The target is a thioredoxin from Spirosoma, or possibly one domain of it.

Target sequence: MVTKLNYSKERKQEVLLPVLLCFMPVDAHQHLMVNNLMEQLQPKITGRIQVLKIEEIVHPGVAQSFSVNQLPCFVLVWQGIELWRQVGFPTGNLLELLEDCLAKTN

The starting binder is a 90-residue helical minibinder: MSILRKIAEAAKDAFDDIYDLAKSEAGRQIALVAVRNGIRFVDDYFEEVEDDGDDDDEDGEDPGEYREELKSVAKKMKGLMEELEELDEQ

This is the structural model for those sequences.
């Protein structure tokens, strides 16, 4: 009997990426608008920022934990710390806002 | 009394949601922030209530049941927080 010893070094968090938390609106039209915004953003941030969408119906407790009272709401988290948030639809270039915020944190 | 019951129920629901979130790699950072917020909220609540003394039993309900439930949820949140912090350090 030969057991190969696989040295599975789990690559845990040597590179910790920021997470853009997106609290999705319940209204179907607004939900579509936010999804379109995220689809436009995704190719510009792949590998640099992770996007996580939170549906109010599925996970109301997460929104409650962040004191989110209006939807949509966008929260940038990095290294376990909330760096930035925007209540409502962004009124400017979302990518630029995120990049500016992360640059200040360095 | 109804405020304590609402808080205990909300904390239990929030923990379940946070725990589900923590199962994914992307969700762990979010769960860590959320659970720290929840712990802080519960700790602040007990500091204020304990300083004001005993609960009022006007409705005949047993407020101790909800108080213990809230303490149990806070303990679960602290355990999850510690687990998540250890994973971030590796």
């Amino acid at each position: 009997m030969v057991t190969k010893l696989n040295y599975s070094k789990e690559r845990k968090q040597e590179v910790l990426l920021p997470v853009l938390l997106c609290f999705m609106p319940v209204d179907a039209h607004q939900h579509l608008m936010v999804n379109n915004l995220m689809e436009q953003l995704q190719p510009k941030i792949t590998g640099r920022i992770q996007v996580l969408k939170i549906e109010e119906i599925v996970h109301p407790g997460v929104a409650q934990s962040f004191s989110v009272n209006q939807l949509p709401c966008f929260v940038l988290v990095w290294q376990g710390i909330e760096l930035w948030r925007q209540v409502g639809f962004p009124t400017g270039n979302l990518l630029e806002l995120l990049e500016d915020c992360l640059a200040k944190t360095n | 009394m109804s405020i304590l019951r609402k808080i205990a129920e909300a904390a239990k629901d929030a923990f379940d949601d946070i725990y589900d979130l923590a199962k994914s790699e992307a969700g762990r950072q979010i769960a860590l922030v959320a659970v720290r917020n929840g712990i802080r909220f519960v700790d602040d609540y007990f500091e204020e209530v304990e300083d004001d003394g005993d609960d009022d039993d006007e409705d005949g309900e047993d407020p101790g049941e909800y108080r213990e439930e809230l303490k149990s949820v806070a303990k679960k949140m602290k355990g999850l927080m510690e687990e998540l912090e250890e994973l971030d350090e590796q």

The site combines the target's strand residues V19, L21, L52 and V77, a helix running from P60 to F66, and loops around L16, H59 and G80. The binder meets it with its first two helices. All structures and binding changes here come from computation, and none has been checked by experiment.

## Variant 1: D13Q, K23Q, G79A

Together, D13Q, K23Q and G79A are predicted to strengthen binding. The binder's new Q13, in helix 1, rests against target P60, where aspartate made no stable contact. The other two positions stay off the target, and binder R36 loses a hydrogen bond to the backbone of target G80. No single mutation can be credited, but this becomes the working design.

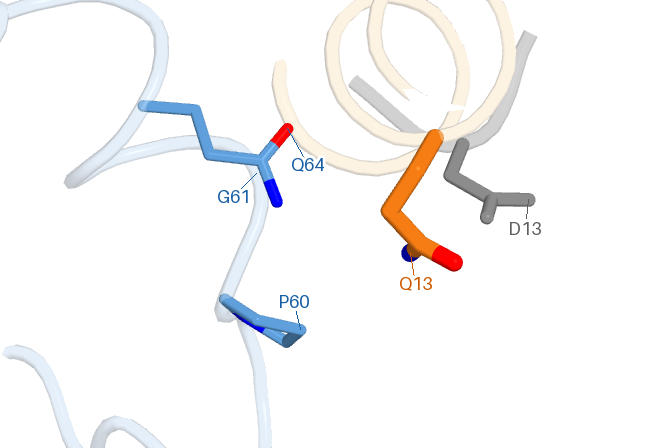
D13Q near target P60, G61 and Q64, with the old side chain gray, the new one orange and target residues blue. Each close-up shows one of several predicted models, with close polar atoms joined by dashes; the text follows the consensus of the predictions, so the two can differ.

## Variant 2: L21V, I30Y, R36F

L21V, I30Y and R36F are predicted to impair binding severely, leaving no reliable model of the complex. Binder L21 had touched target V62, R36 had grazed G80, and I30 had sat against target V19, L21, F66 and V77. Tyrosine may be too large for that hydrophobic patch, though the other mutations could contribute. The set is dropped.

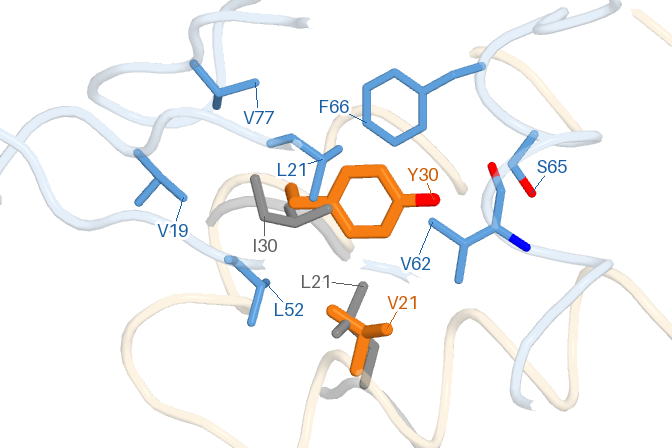
I30Y and L21V, overlaid on the earlier pose, near target V19, L21, V62 and F66.

## Variant 3: A10Q

A10Q is predicted to be neutral. Alanine and glutamine at this helix 1 position both just brush target Q64, so the extra length seems to add little. Alanine stays.

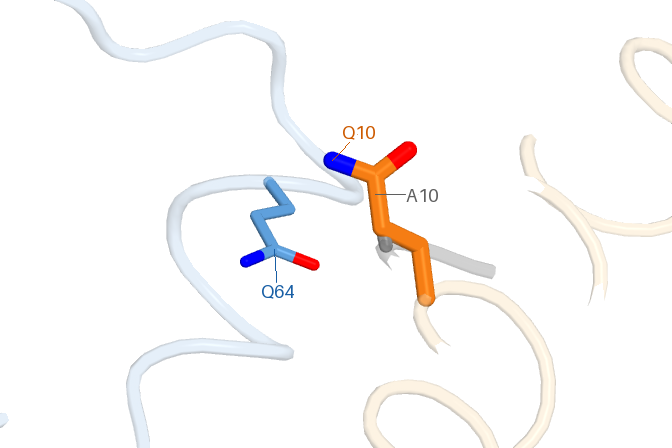
A10Q beside target Q64.

## Variant 4: I30V, R36I, N37D

With I30V, R36I and N37D, all in helix 2, computed binding drops sharply. V30 no longer reaches target V77, I36 leaves G80, and D37 loses asparagine's hydrogen bond to the S65 backbone. Aspartate's side chain cannot donate a hydrogen bond, which may matter here. The combination is discarded.

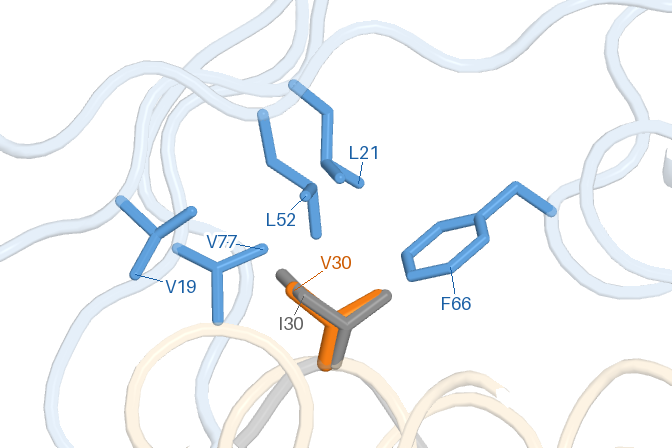
I30V among target V19, L21, L52, F66 and V77.

## Variant 5: I30V

On its own, I30V is predicted to improve binding, and it is kept. Valine retains target V19, L21 and F66 while giving up V77; perhaps the smaller side chain seats more comfortably. This points to R36I, N37D or their combination with valine as the trouble in variant 4.

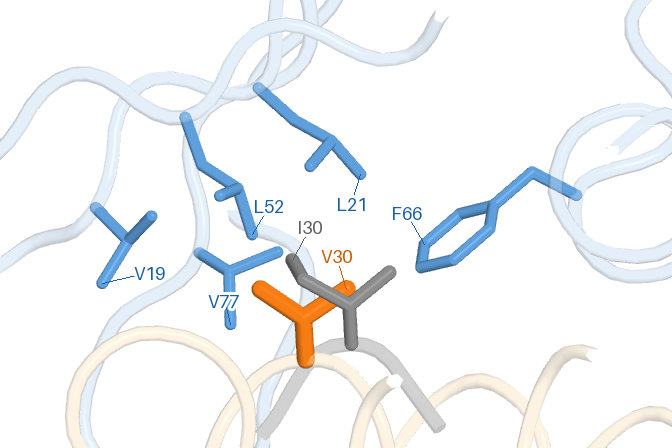
I30V alone, with target V19, L21, L52, F66 and V77.

## Variant 6: Q29V

Q29V is predicted to weaken binding. Glutamine reaches from helix 2 to hydrogen-bond with the backbone of target L17 and Q79, whereas valine only leans on V19. Its branched shape may fit poorly here, though the contacts do not settle the cause. Glutamine remains.

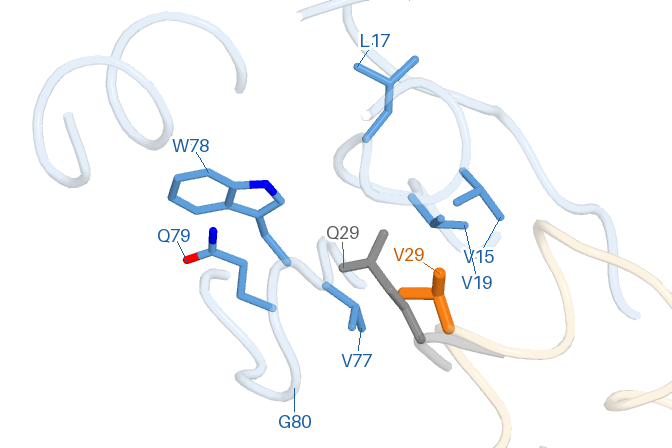
Q29V near target L17, V19 and Q79.

## Variant 7: R36K

R36K leaves computed binding about where it was. Both long, positively charged side chains only graze target G80, and the working design keeps arginine.

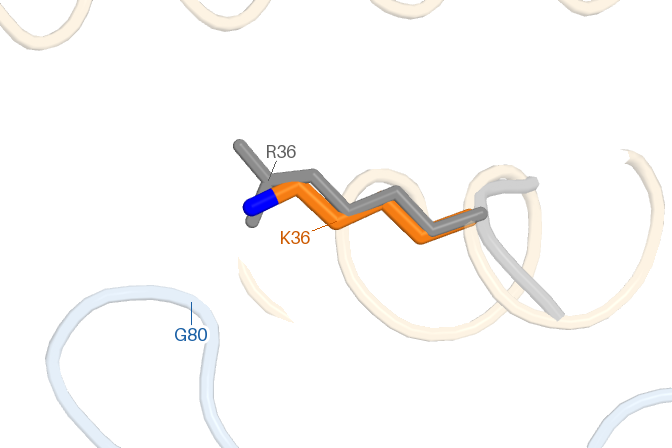
R36K beside target G80.

## Variant 8: L21I

L21I is predicted to be beneficial. In binder helix 1, isoleucine keeps leucine's contact with target V62 and adds H59. The two side chains are the same size, so the gain probably comes from shape. The mutation is carried forward.

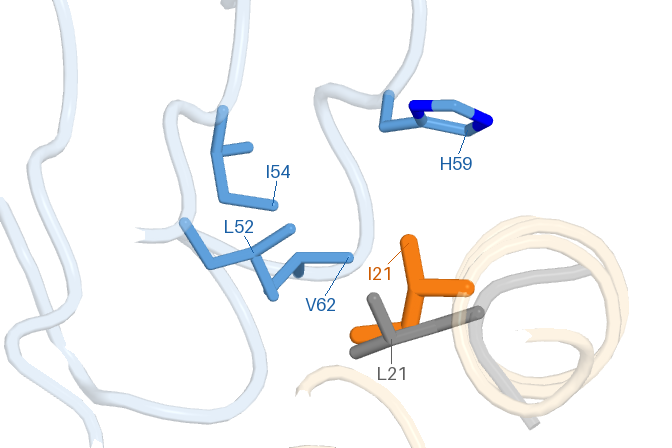
Binder L21I near target L52, I54, H59 and V62.

## Variant 9: D17Y, D20L, V30W

D17Y, D20L and V30W are predicted to be strongly deleterious, and no dependable pose emerges. Binder D17 and D20 had both lain against target H59, with D17 also hydrogen-bonding to the G61 backbone. V30 had occupied the hydrophobic patch, which tryptophan may overfill. Crowding, lost polar contacts or both could be responsible, and none of the three is kept.

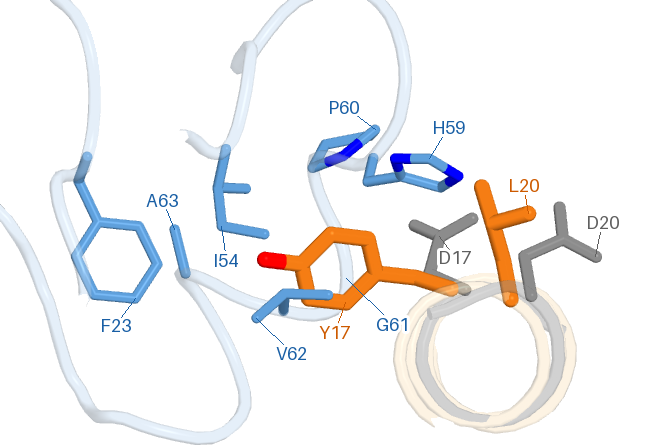
D17Y and D20L, overlaid on the earlier pose, near target H59, P60, G61 and V62.

## Variant 10: A10S, A26W, V33N

Computed binding falls steeply with A10S, A26W and V33N. In helix 2, W26 trades target V19 for L52 while keeping Q50. N33 loses I81 and puts a polar amide against F66 and V77, plausibly a poor match. S10 still only skims Q64. The working design is unchanged.

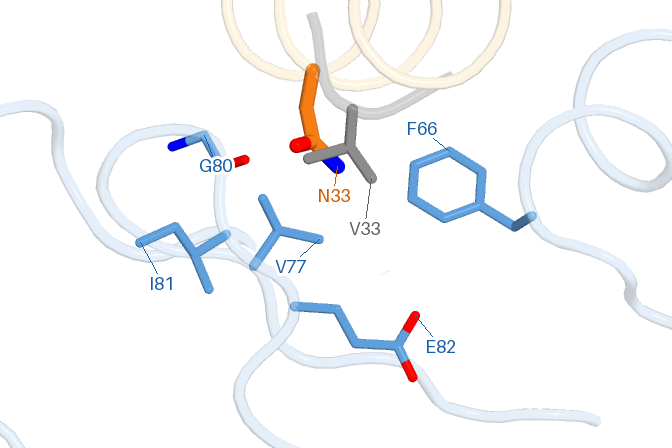
V33N near target F66, V77, G80 and I81.

## Variant 11: Q29A, F46L, G64E

Q29A, F46L and G64E have little net effect on predicted binding and are not adopted. Binder positions 46 and 64 stay clear of the target. Alanine gives up both of glutamine's backbone hydrogen bonds and only grazes target V19 and V77. Unless the other mutations compensate, those bonds are dispensable, and their loss alone would not explain Q29V.

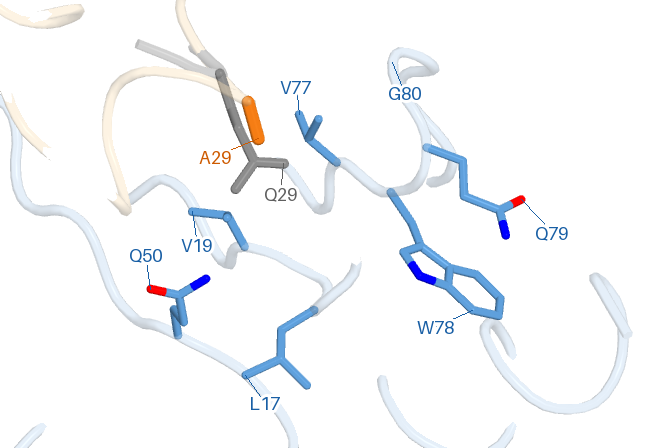
Q29A near target L17, V19, V77 and Q79.

## Variant 12: I18Q, L32T, V33Q

I18Q, L32T and V33Q are predicted to weaken binding greatly, with no convincing complex modelled. Binder I18 and L32 had touched the target only lightly, but V33 had nestled against F66, V77, G80 and I81. A polar residue at 33 is again a suspect, though never tested alone. The set is left behind.

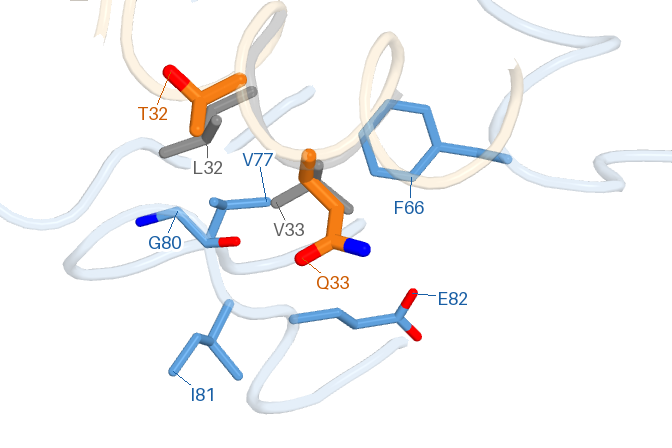
V33Q and L32T near target F66, V77, G80 and I81.

## Variant 13: K6R, Q23G, M77L

Computed binding holds roughly steady with K6R, Q23G and M77L. These binder positions, in helix 1, a loop and helix 3, make no lasting target contact before or after. They are not carried forward.

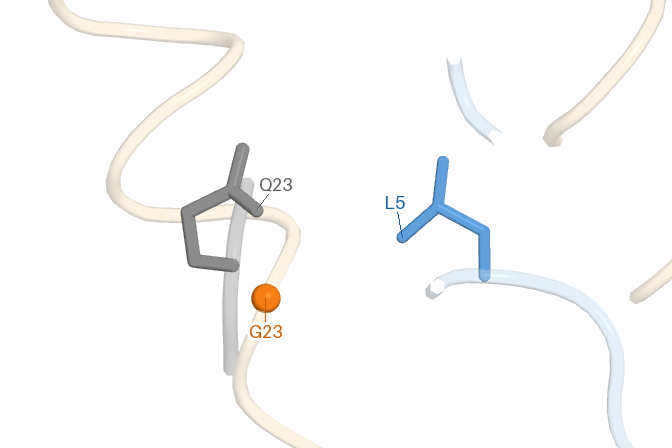
Q23G with target L5.

## Variant 14: Q13I, I18Y, Q90Y

Q13I, I18Y and Q90Y are predicted to impair binding markedly. Binder I13 loses target P60, and Y90 makes no stable contact. Y18 presses on V62 and hydrogen-bonds to S65, but binder I21 loses V62 and A34 loses F66. The bulky tyrosine may be prying its neighbors off the target. All three are set aside.

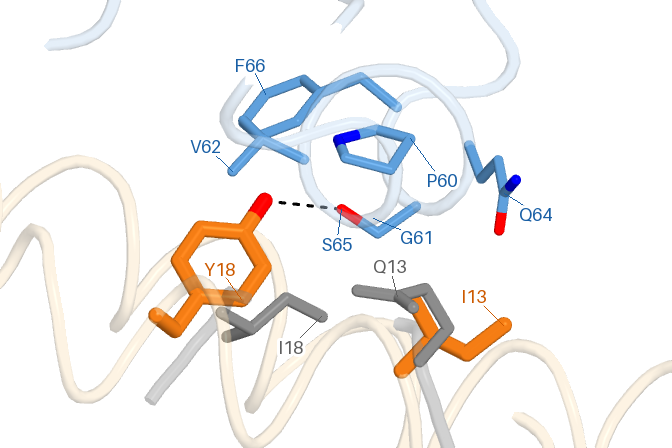
I18Y and Q13I near target P60, V62, S65 and F66.

## Variant 15: A34N

A34N is predicted to be highly deleterious, leaving no trustworthy pose. Alanine in helix 2 sits directly against target F66, where there is probably no room for a larger, polar side chain. Alanine is retained.

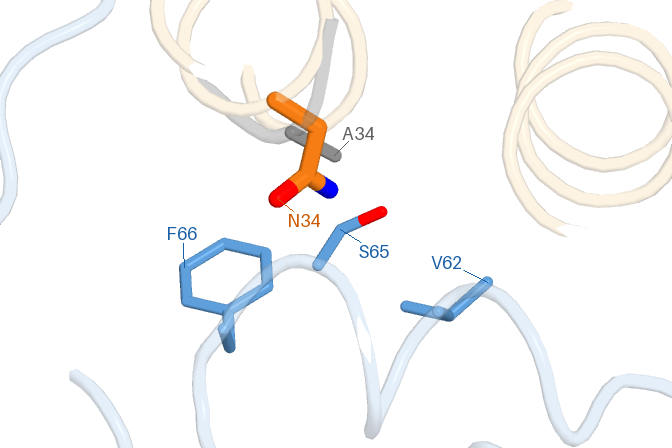
A34N near target V62, S65 and F66.

## Variant 16: G38R, F41M, D88M

Computed binding goes up with G38R, F41M and D88M. Positions 38 and 41 in helix 2 previously had no stable target contact; now R38 hydrogen-bonds to target S65 and M41 rests against it. In helix 3, M88 meets Q79, where aspartate only brushed L16. Binder A14 and E25 also gain contact with G61 and L16, respectively. Long, flexible side chains seem to widen the interface, though their individual shares are unknown. All three are kept.

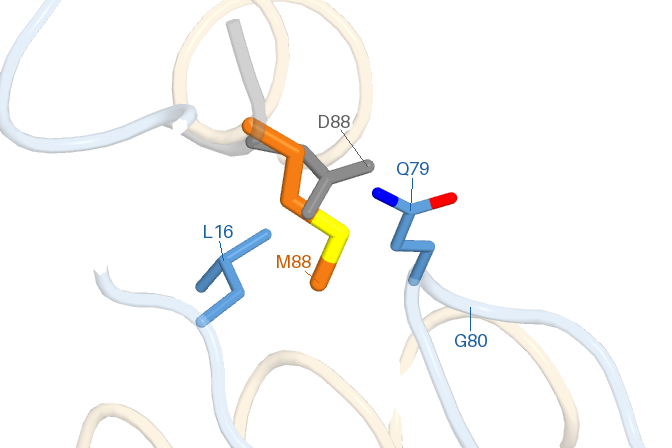
D88M near target L16, Q79 and G80.

## The resulting design

Variant 16 is the best overall, with predicted binding far stronger than at the start and a confidently modelled interface. It carries D13Q, L21I, K23Q, I30V, G38R, F41M, G79A and D88M.

Final sequence: MSILRKIAEAAKQAFDDIYDIAQSEAGRQVALVAVRNRIRMVDDYFEEVEDDGDDDDEDGEDPGEYREELKSVAKKMKALMEELEELMEQ

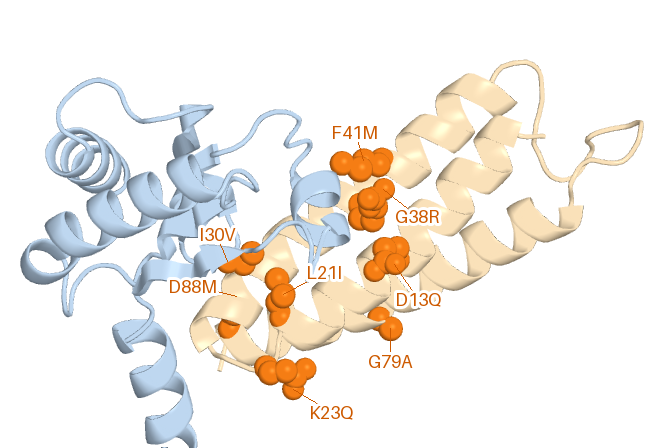
The final complex, with the target pale blue, the binder pale orange and side chains that differ from the start as orange spheres.

## What this target wants

The predictions favor compact hydrophobic side chains at the center of binder helix 2: valine at 30 against target V19, L21, L52 and F66, valine at 33 against F66, V77 and I81, and alanine at 34 against F66. On helix 1, they favor isoleucine at 21, touching target H59 and V62.

Around this core, the best model has binder D17 and D20 beside target H59, while Q29, R36 and N37 hydrogen-bond to the target's backbone. Lysine appears to serve equally well at 36. At the rim, R38, M41 and M88 are favored as a group, reaching target S65 and Q79.

The clearest substitutions to avoid are asparagine at 34 and valine at 29, each predicted to hurt on its own. Aromatics at 18, 26 or 30, polar residues at 33 and aspartate at 37 also look risky, although each appeared only alongside other mutations.